Client: What is the target, and where does the binder sit?

Consultant: It is an archaeal cytotoxic translational repressor from a toxin-antitoxin stability system. The mostly helical site combines hydrophobic side chains with an acidic C-terminal stretch.

Client: Here is the target sequence: MSEIPLTDEETRVIFAGEAAANLRSLEGSEQEQIISRLVSVLESESPPSAMVHERIGLLDIYTAGDQIRLYTRVVDEIPRGDAKYHLVYLFYIDDDHEYDRKELATYNQTAEAKLQEATSLETVQDVDAYLDTMNALDADDLRDLLD

And the starting minibinder, 78 residues long: MTEEEERRAEEIRRKRREVKRLFKAYVKKRKEENGGDDAEEFKEERRELFLIWIDLFANPNPPLEDLDRLIRKLESLI

The predicted pose of the binder on its target:
Amino acid sequence: MSEIPLTDEETRVIFAGEAAANLRSLEGSEQEQIISRLVSVLESESPPSAMVHERIGLLDIYTAGDQIRLYTRVVDEIPRGDAKYHLVYLFYIDDDHEYDRKELATYNQTAEAKLQEATSLETVQDVDAYLDTMNALDADDLRDLLD
Amino acid sequence: MTEEEERRAEEIRRKRREVKRLFKAYVKKRKEENGGDDAEEFKEERRELFLIWIDLFANPNPPLEDLDRLIRKLESLI
């Protein structure tokens, strides 16, 4: 574990289709709050897991503004040669505090599957192919909406 | 995994990289034309394209036609 990086570290976000649809359905100001929060997490010198607001089961929850919750799974410190990657899998965006507890169980199962995927990567080539296939986005990718 | 599935996956990855490159070029050009970020039409256009981009990137198997359409749209704006 490295709180002061001695190696290169990068953090990426991966949107699930439902999260992308949630984002698309929101007001522009809410979209900006969410993207701004994600950029802050991705650019932080702290690992993304240290910025999590709340944990429910395997879910790592970030807040954006006062009312928006981002339901994620964070997987820290995926090794890639001399570097480390951190992944934030964003499953769902809740903007009104009305969510079904049964849906949380479904997201926990998904979170477990993503953890297994991320921790099964063994080579630099495996990591690079995975990041491309999953279309992992960095802060620069997201910032284009804010600027 | 078949050769056809591998070829399609590689094509999807190639087109996604092209979309990302074009979107960044589009944003840069619009900012230069508008002297910054004051134009409301640019913000709405950019947001709409960004959301299409995110949706296509979140789909693990997006239609190639949709990627090509977004590429052509971005090329027309540059």

Consultant: The structures and binding effects are all computed, and confirming them would take experiments. Each round mutates the template, meaning the best design so far.

Client: Round 1 pairs K24N in helix 1 with D37K in a loop. What happens?

Consultant: Predicted binding is about unchanged, so the template stays. N24 gives up lysine's salt bridges to target D141 and D144 and its hydrogen bond to the D140 backbone. Position 37 has no steady contact either way. New packing elsewhere, including binder I54 against target L137, may compensate.

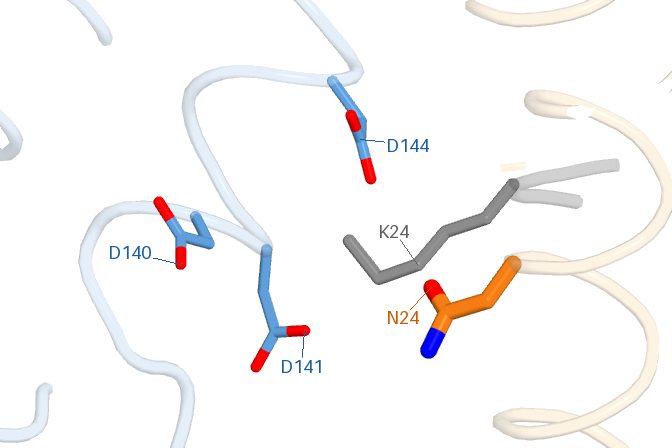
K24N near target D140, D141 and D144, with the old side chain gray, the new one orange and target residues blue. Throughout, dashed lines are the polar contacts of just the one model drawn; only those that persist from model to model count as bonds in the text.

Client: What about R16I in helix 1 with R47E in helix 2?

Consultant: The pair is predicted to destabilize the complex. Binder R16 hydrogen-bonds to the target's T133 backbone, while R47 engages target Q31, E32 and L145. Glutamate might repel E32, but the mutant cannot be placed reliably, and neither mutation is isolated.

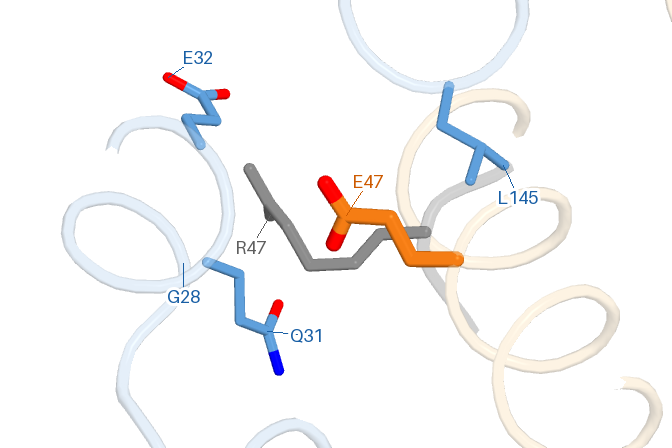
R47E with target G28, Q31, E32 and L145.

Client: And V27K, in helix 1?

Consultant: Predicted binding holds level. Valine rests against target D144; lysine adds a salt bridge there and reaches D147. Binder K24 loses its bridge to target D141, so the changes may cancel. Valine stays.

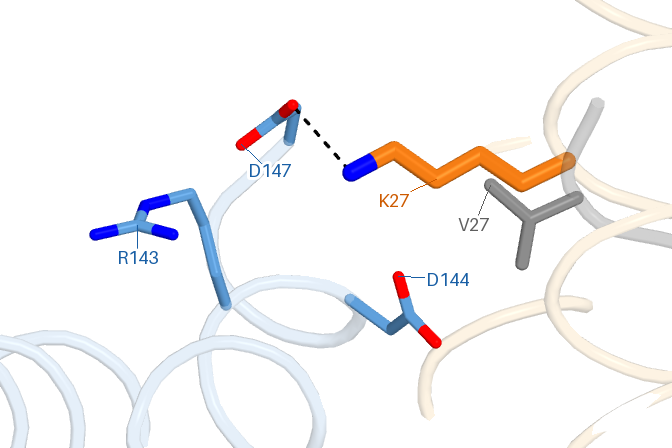
V27K beside target R143, D144 and D147.

Client: How does V27H compare?

Consultant: It leaves predicted binding essentially unchanged. Histidine hydrogen-bonds to the target's D144 backbone and touches D147, while binder A58 loses target F15. The extra polar contact brings no evident advantage, and the template stands.

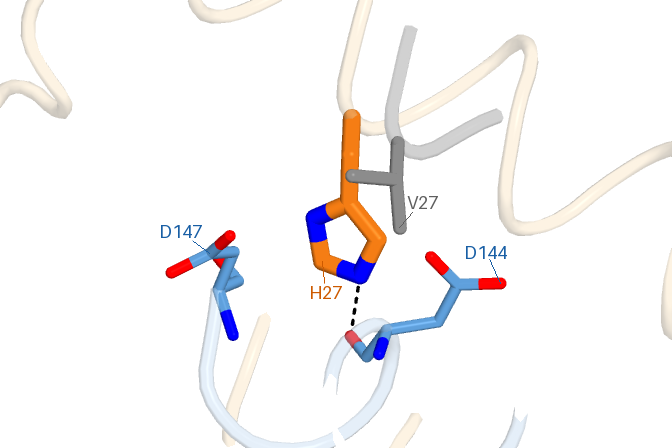
V27H beside target D144 and D147.

Client: Round 5 is R16K, in helix 1.

Consultant: This variant is predicted to bind more tightly and becomes the template. Arginine's hydrogen bond to the target's T133 backbone disappears, and lysine only grazes N135. The positive charge is preserved, but these contacts don't explain the gain.

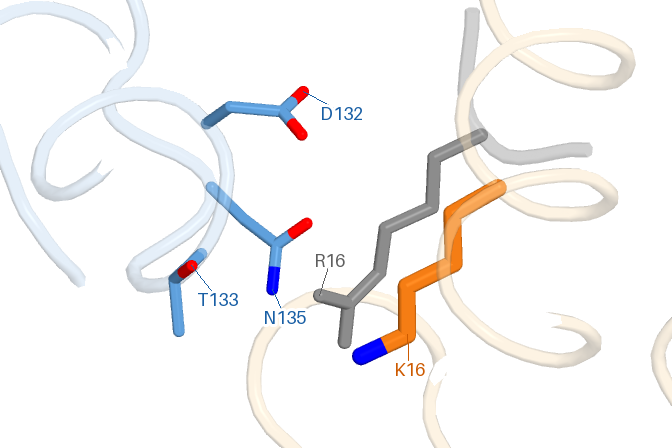
R16K near target D132, T133 and N135.

Client: What does the opposite exchange, K24R, do?

Consultant: Predicted binding is reduced. Binder K24 bridges target D141 and D144 and bonds to the D140 backbone, whereas arginine pairs with D138 and D141. Its longer reach may favor a less useful arrangement among these aspartates.

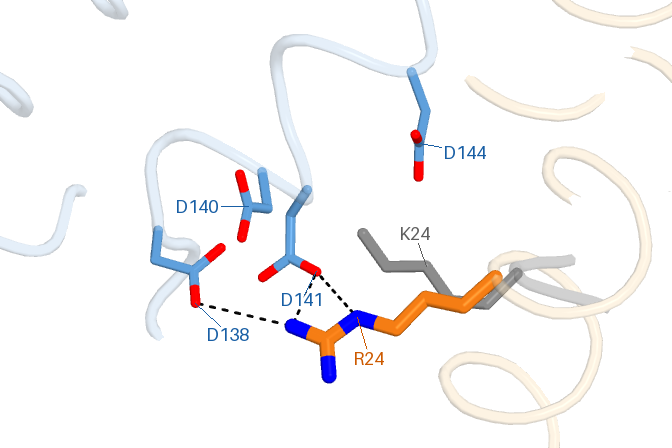
K24R among target D138, D140, D141 and D144.

Client: And V27Y?

Consultant: It is predicted to destabilize the complex greatly. Tyrosine keeps valine's contact with target D144 and adds L145, but binder F23 loses D144 and binder R47 loses L145. Since lysine and histidine are tolerated, the larger rigid ring probably crowds its neighbors.

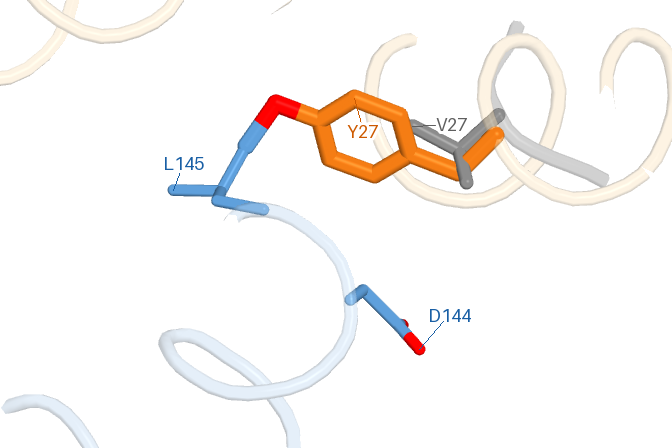
V27Y with target D144 and L145.

Client: Round 8 puts W53R into helix 2.

Consultant: The design is predicted to bind more weakly. Tryptophan's packing against target D141 becomes a salt bridge, while binder K20 loses its own bridge to D141. Arginine may simply compete for an occupied partner while sacrificing a broad aromatic surface.

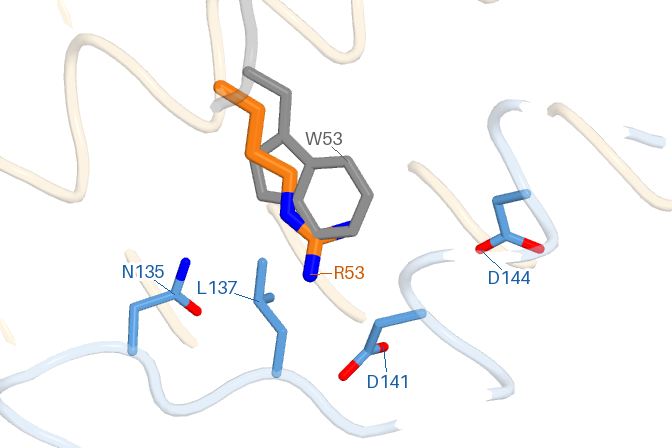
W53R near target N135, L137, D141 and D144.

Client: How does F50L, in the same helix, fare?

Consultant: Predicted binding drops. Phenylalanine spans target I35, L142 and L145, while leucine reaches only L145. Though still hydrophobic, it seems too small to cover this patch.

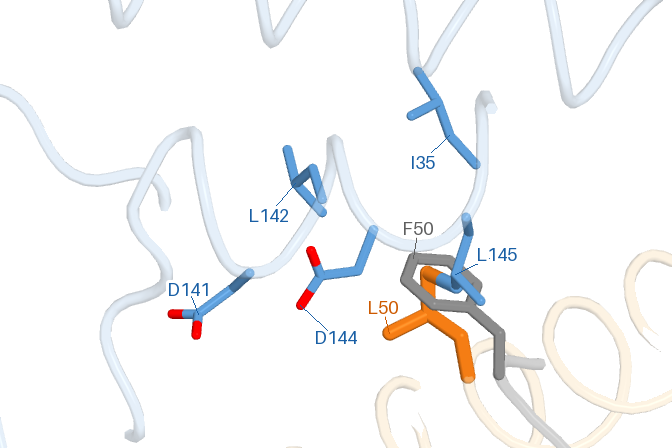
F50L with target I35, L142 and L145.

Client: What about D38M in the loop together with F57S in helix 2?

Consultant: Predicted binding is greatly improved, and both mutations join R16K in the template. Position 38 only brushes target D147, before and after. Serine stays against target N135 but loses the backbone hydrogen bond seen with phenylalanine. Elsewhere, binder R46 gains packing on target L145 and binder R47 bonds to the target's G28 backbone, though packing on D147 is lost. Removing a negative charge near the acidic tail, or shedding a bulky ring, could help, but their effects cannot be separated.

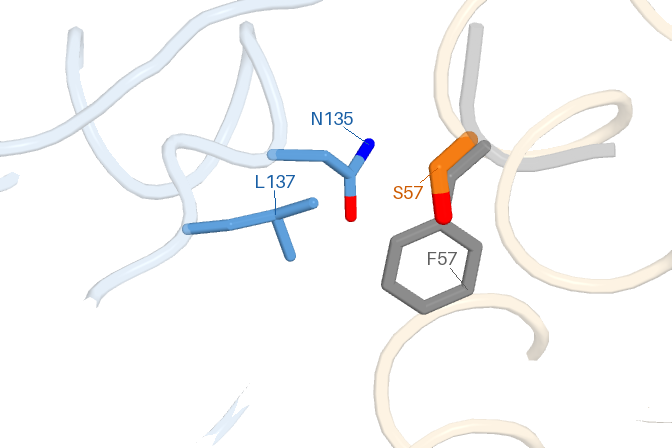
F57S beside target N135 and L137.

Client: Round 11 changes the neighboring residue, with A58F.

Consultant: That variant is predicted to bind far more weakly. Alanine touches target F15, and phenylalanine also reaches N135 and L137. However, binder R47 loses its bond to target G28, and binder W53 leaves target D141. The ring may wedge the helix out of its seat.

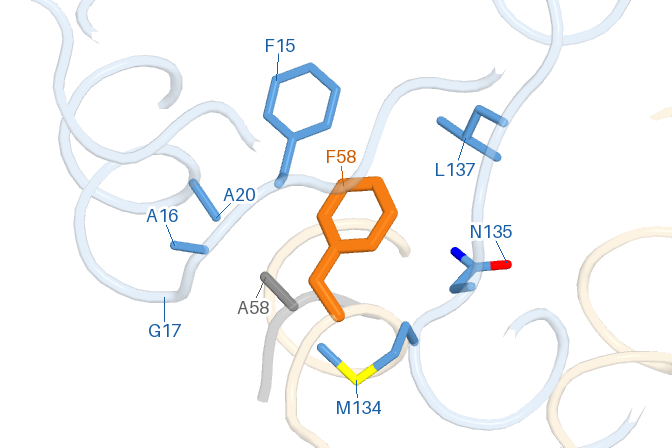
A58F among target residues including F15, N135 and L137.

Client: And R46Y, also in helix 2?

Consultant: It is predicted to destabilize the complex. Arginine hydrogen-bonds to the backbone of target D144 and L145, while tyrosine merely lies against them. The binder shifts, rearranging helix 1's salt bridges. Arginine's charged tip probably suits the carbonyls exposed at the end of the target helix.

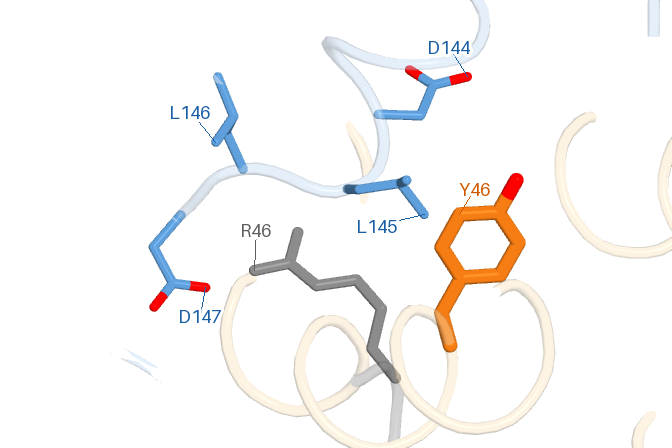
R46Y with target D144, L145, L146 and D147.

Client: What happens with K24H, in helix 1?

Consultant: The mutation is predicted to stabilize the complex and enters the template. Histidine replaces lysine's salt bridges to target D141 and D144 with hydrogen bonds and packs against both. Binder R13 gains target A129 and D132, and binder K16 bonds to the target's T133 backbone, although R47's bond to G28 goes. Considering the asparagine and arginine variants too, fit seems to matter more here than positive charge.

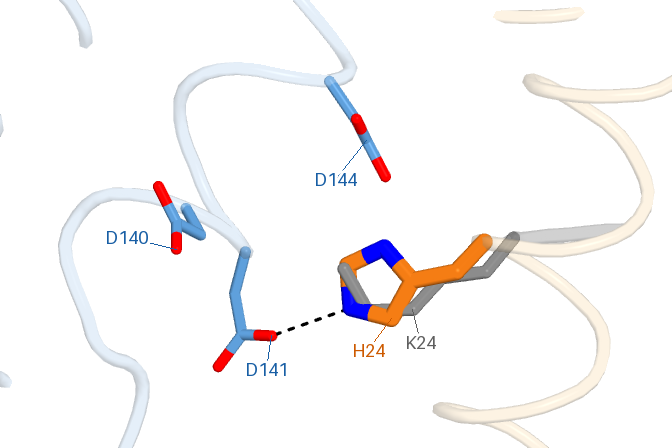
K24H near target D140, D141 and D144.

Client: Round 14 is D55E, in helix 2.

Consultant: There is no clear change in predicted binding, so aspartate stays. Either acid forms a salt bridge with target R24. The longer glutamate also touches target A20 and A21, perhaps offset by binder F23 losing target D144.

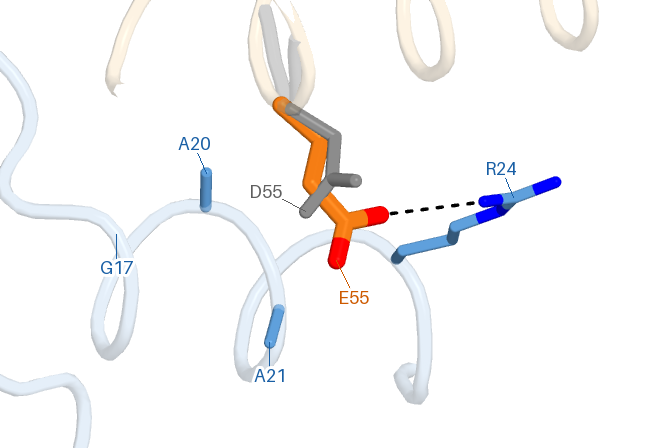
D55E with target G17, A20, A21 and R24.

Client: How about R47P with L51I, both in helix 2?

Consultant: Predicted binding is sharply reduced. Proline keeps target L145 but loses G28 and the salt bridge to E32. Isoleucine keeps target L23 and R24 but loses Q31, and binder F50 lets go of target I35. Proline plausibly distorts the helix, though isoleucine's branched shape may contribute too.

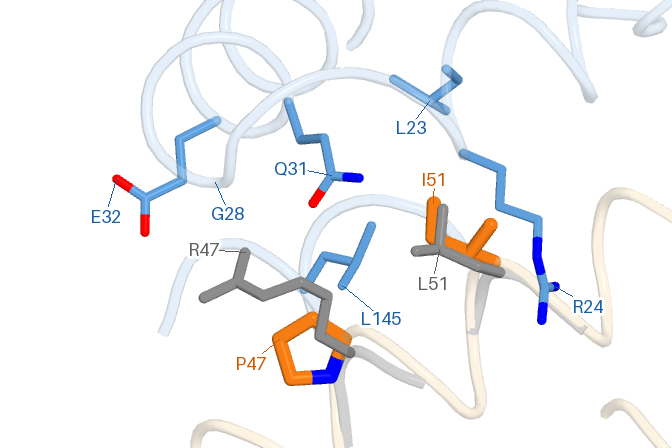
R47P and L51I with target L23, R24, G28, Q31, E32 and L145.

Client: And the loop mutation D37K on its own?

Consultant: It is predicted to weaken binding. Neither residue contacts the target steadily, and binder I54 even gains target A20, so the contacts leave this result unexplained.

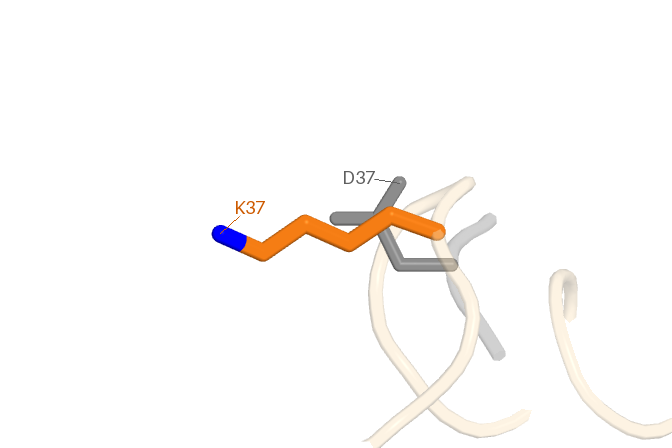
D37K, with no target residue close enough to draw.

Client: Which design ranks best overall?

Consultant: The one carrying R16K, K24H, D38M and F57S. It is predicted to bind far more tightly than the start, with a confidently modelled interface.

Its sequence is: MTEEEERRAEEIRRKKREVKRLFHAYVKKRKEENGGDMAEEFKEERRELFLIWIDLSANPNPPLEDLDRLIRKLESLI

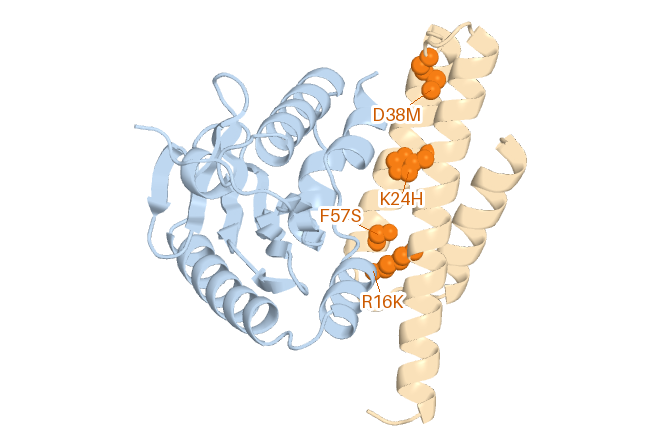
The whole final complex, with the target pale blue, the binder pale orange, and the R16K, K24H, D38M and F57S side chains as orange spheres.

Client: So what does this target want from a binder?

Consultant: The predictions favor a largely polar helix 1 along the target's acidic stretch. Binder R17 and K20 pair with target D132 and D141, and lysine is preferred to arginine at binder position 16. Position 24 does best with histidine, which hydrogen-bonds to target D141 and D144.

On helix 2, they favor aromatic F50 across target I35, L142 and L145, with binder L51, W53 and I54 extending the hydrophobic face. Around it, binder R46 holds the target's C-terminal backbone, R47 pairs with target E32, and an acid at 55 meets target R24. Binder M38 and S57 are supported only as a pair.

They argue against large rings at binder positions 27 and 58, arginine at 24 or 53, tyrosine at 46, leucine at 50, lysine at 37 and probably proline within helix 2. Above all, they disfavor added bulk or charge that displaces a neighbor's existing contacts.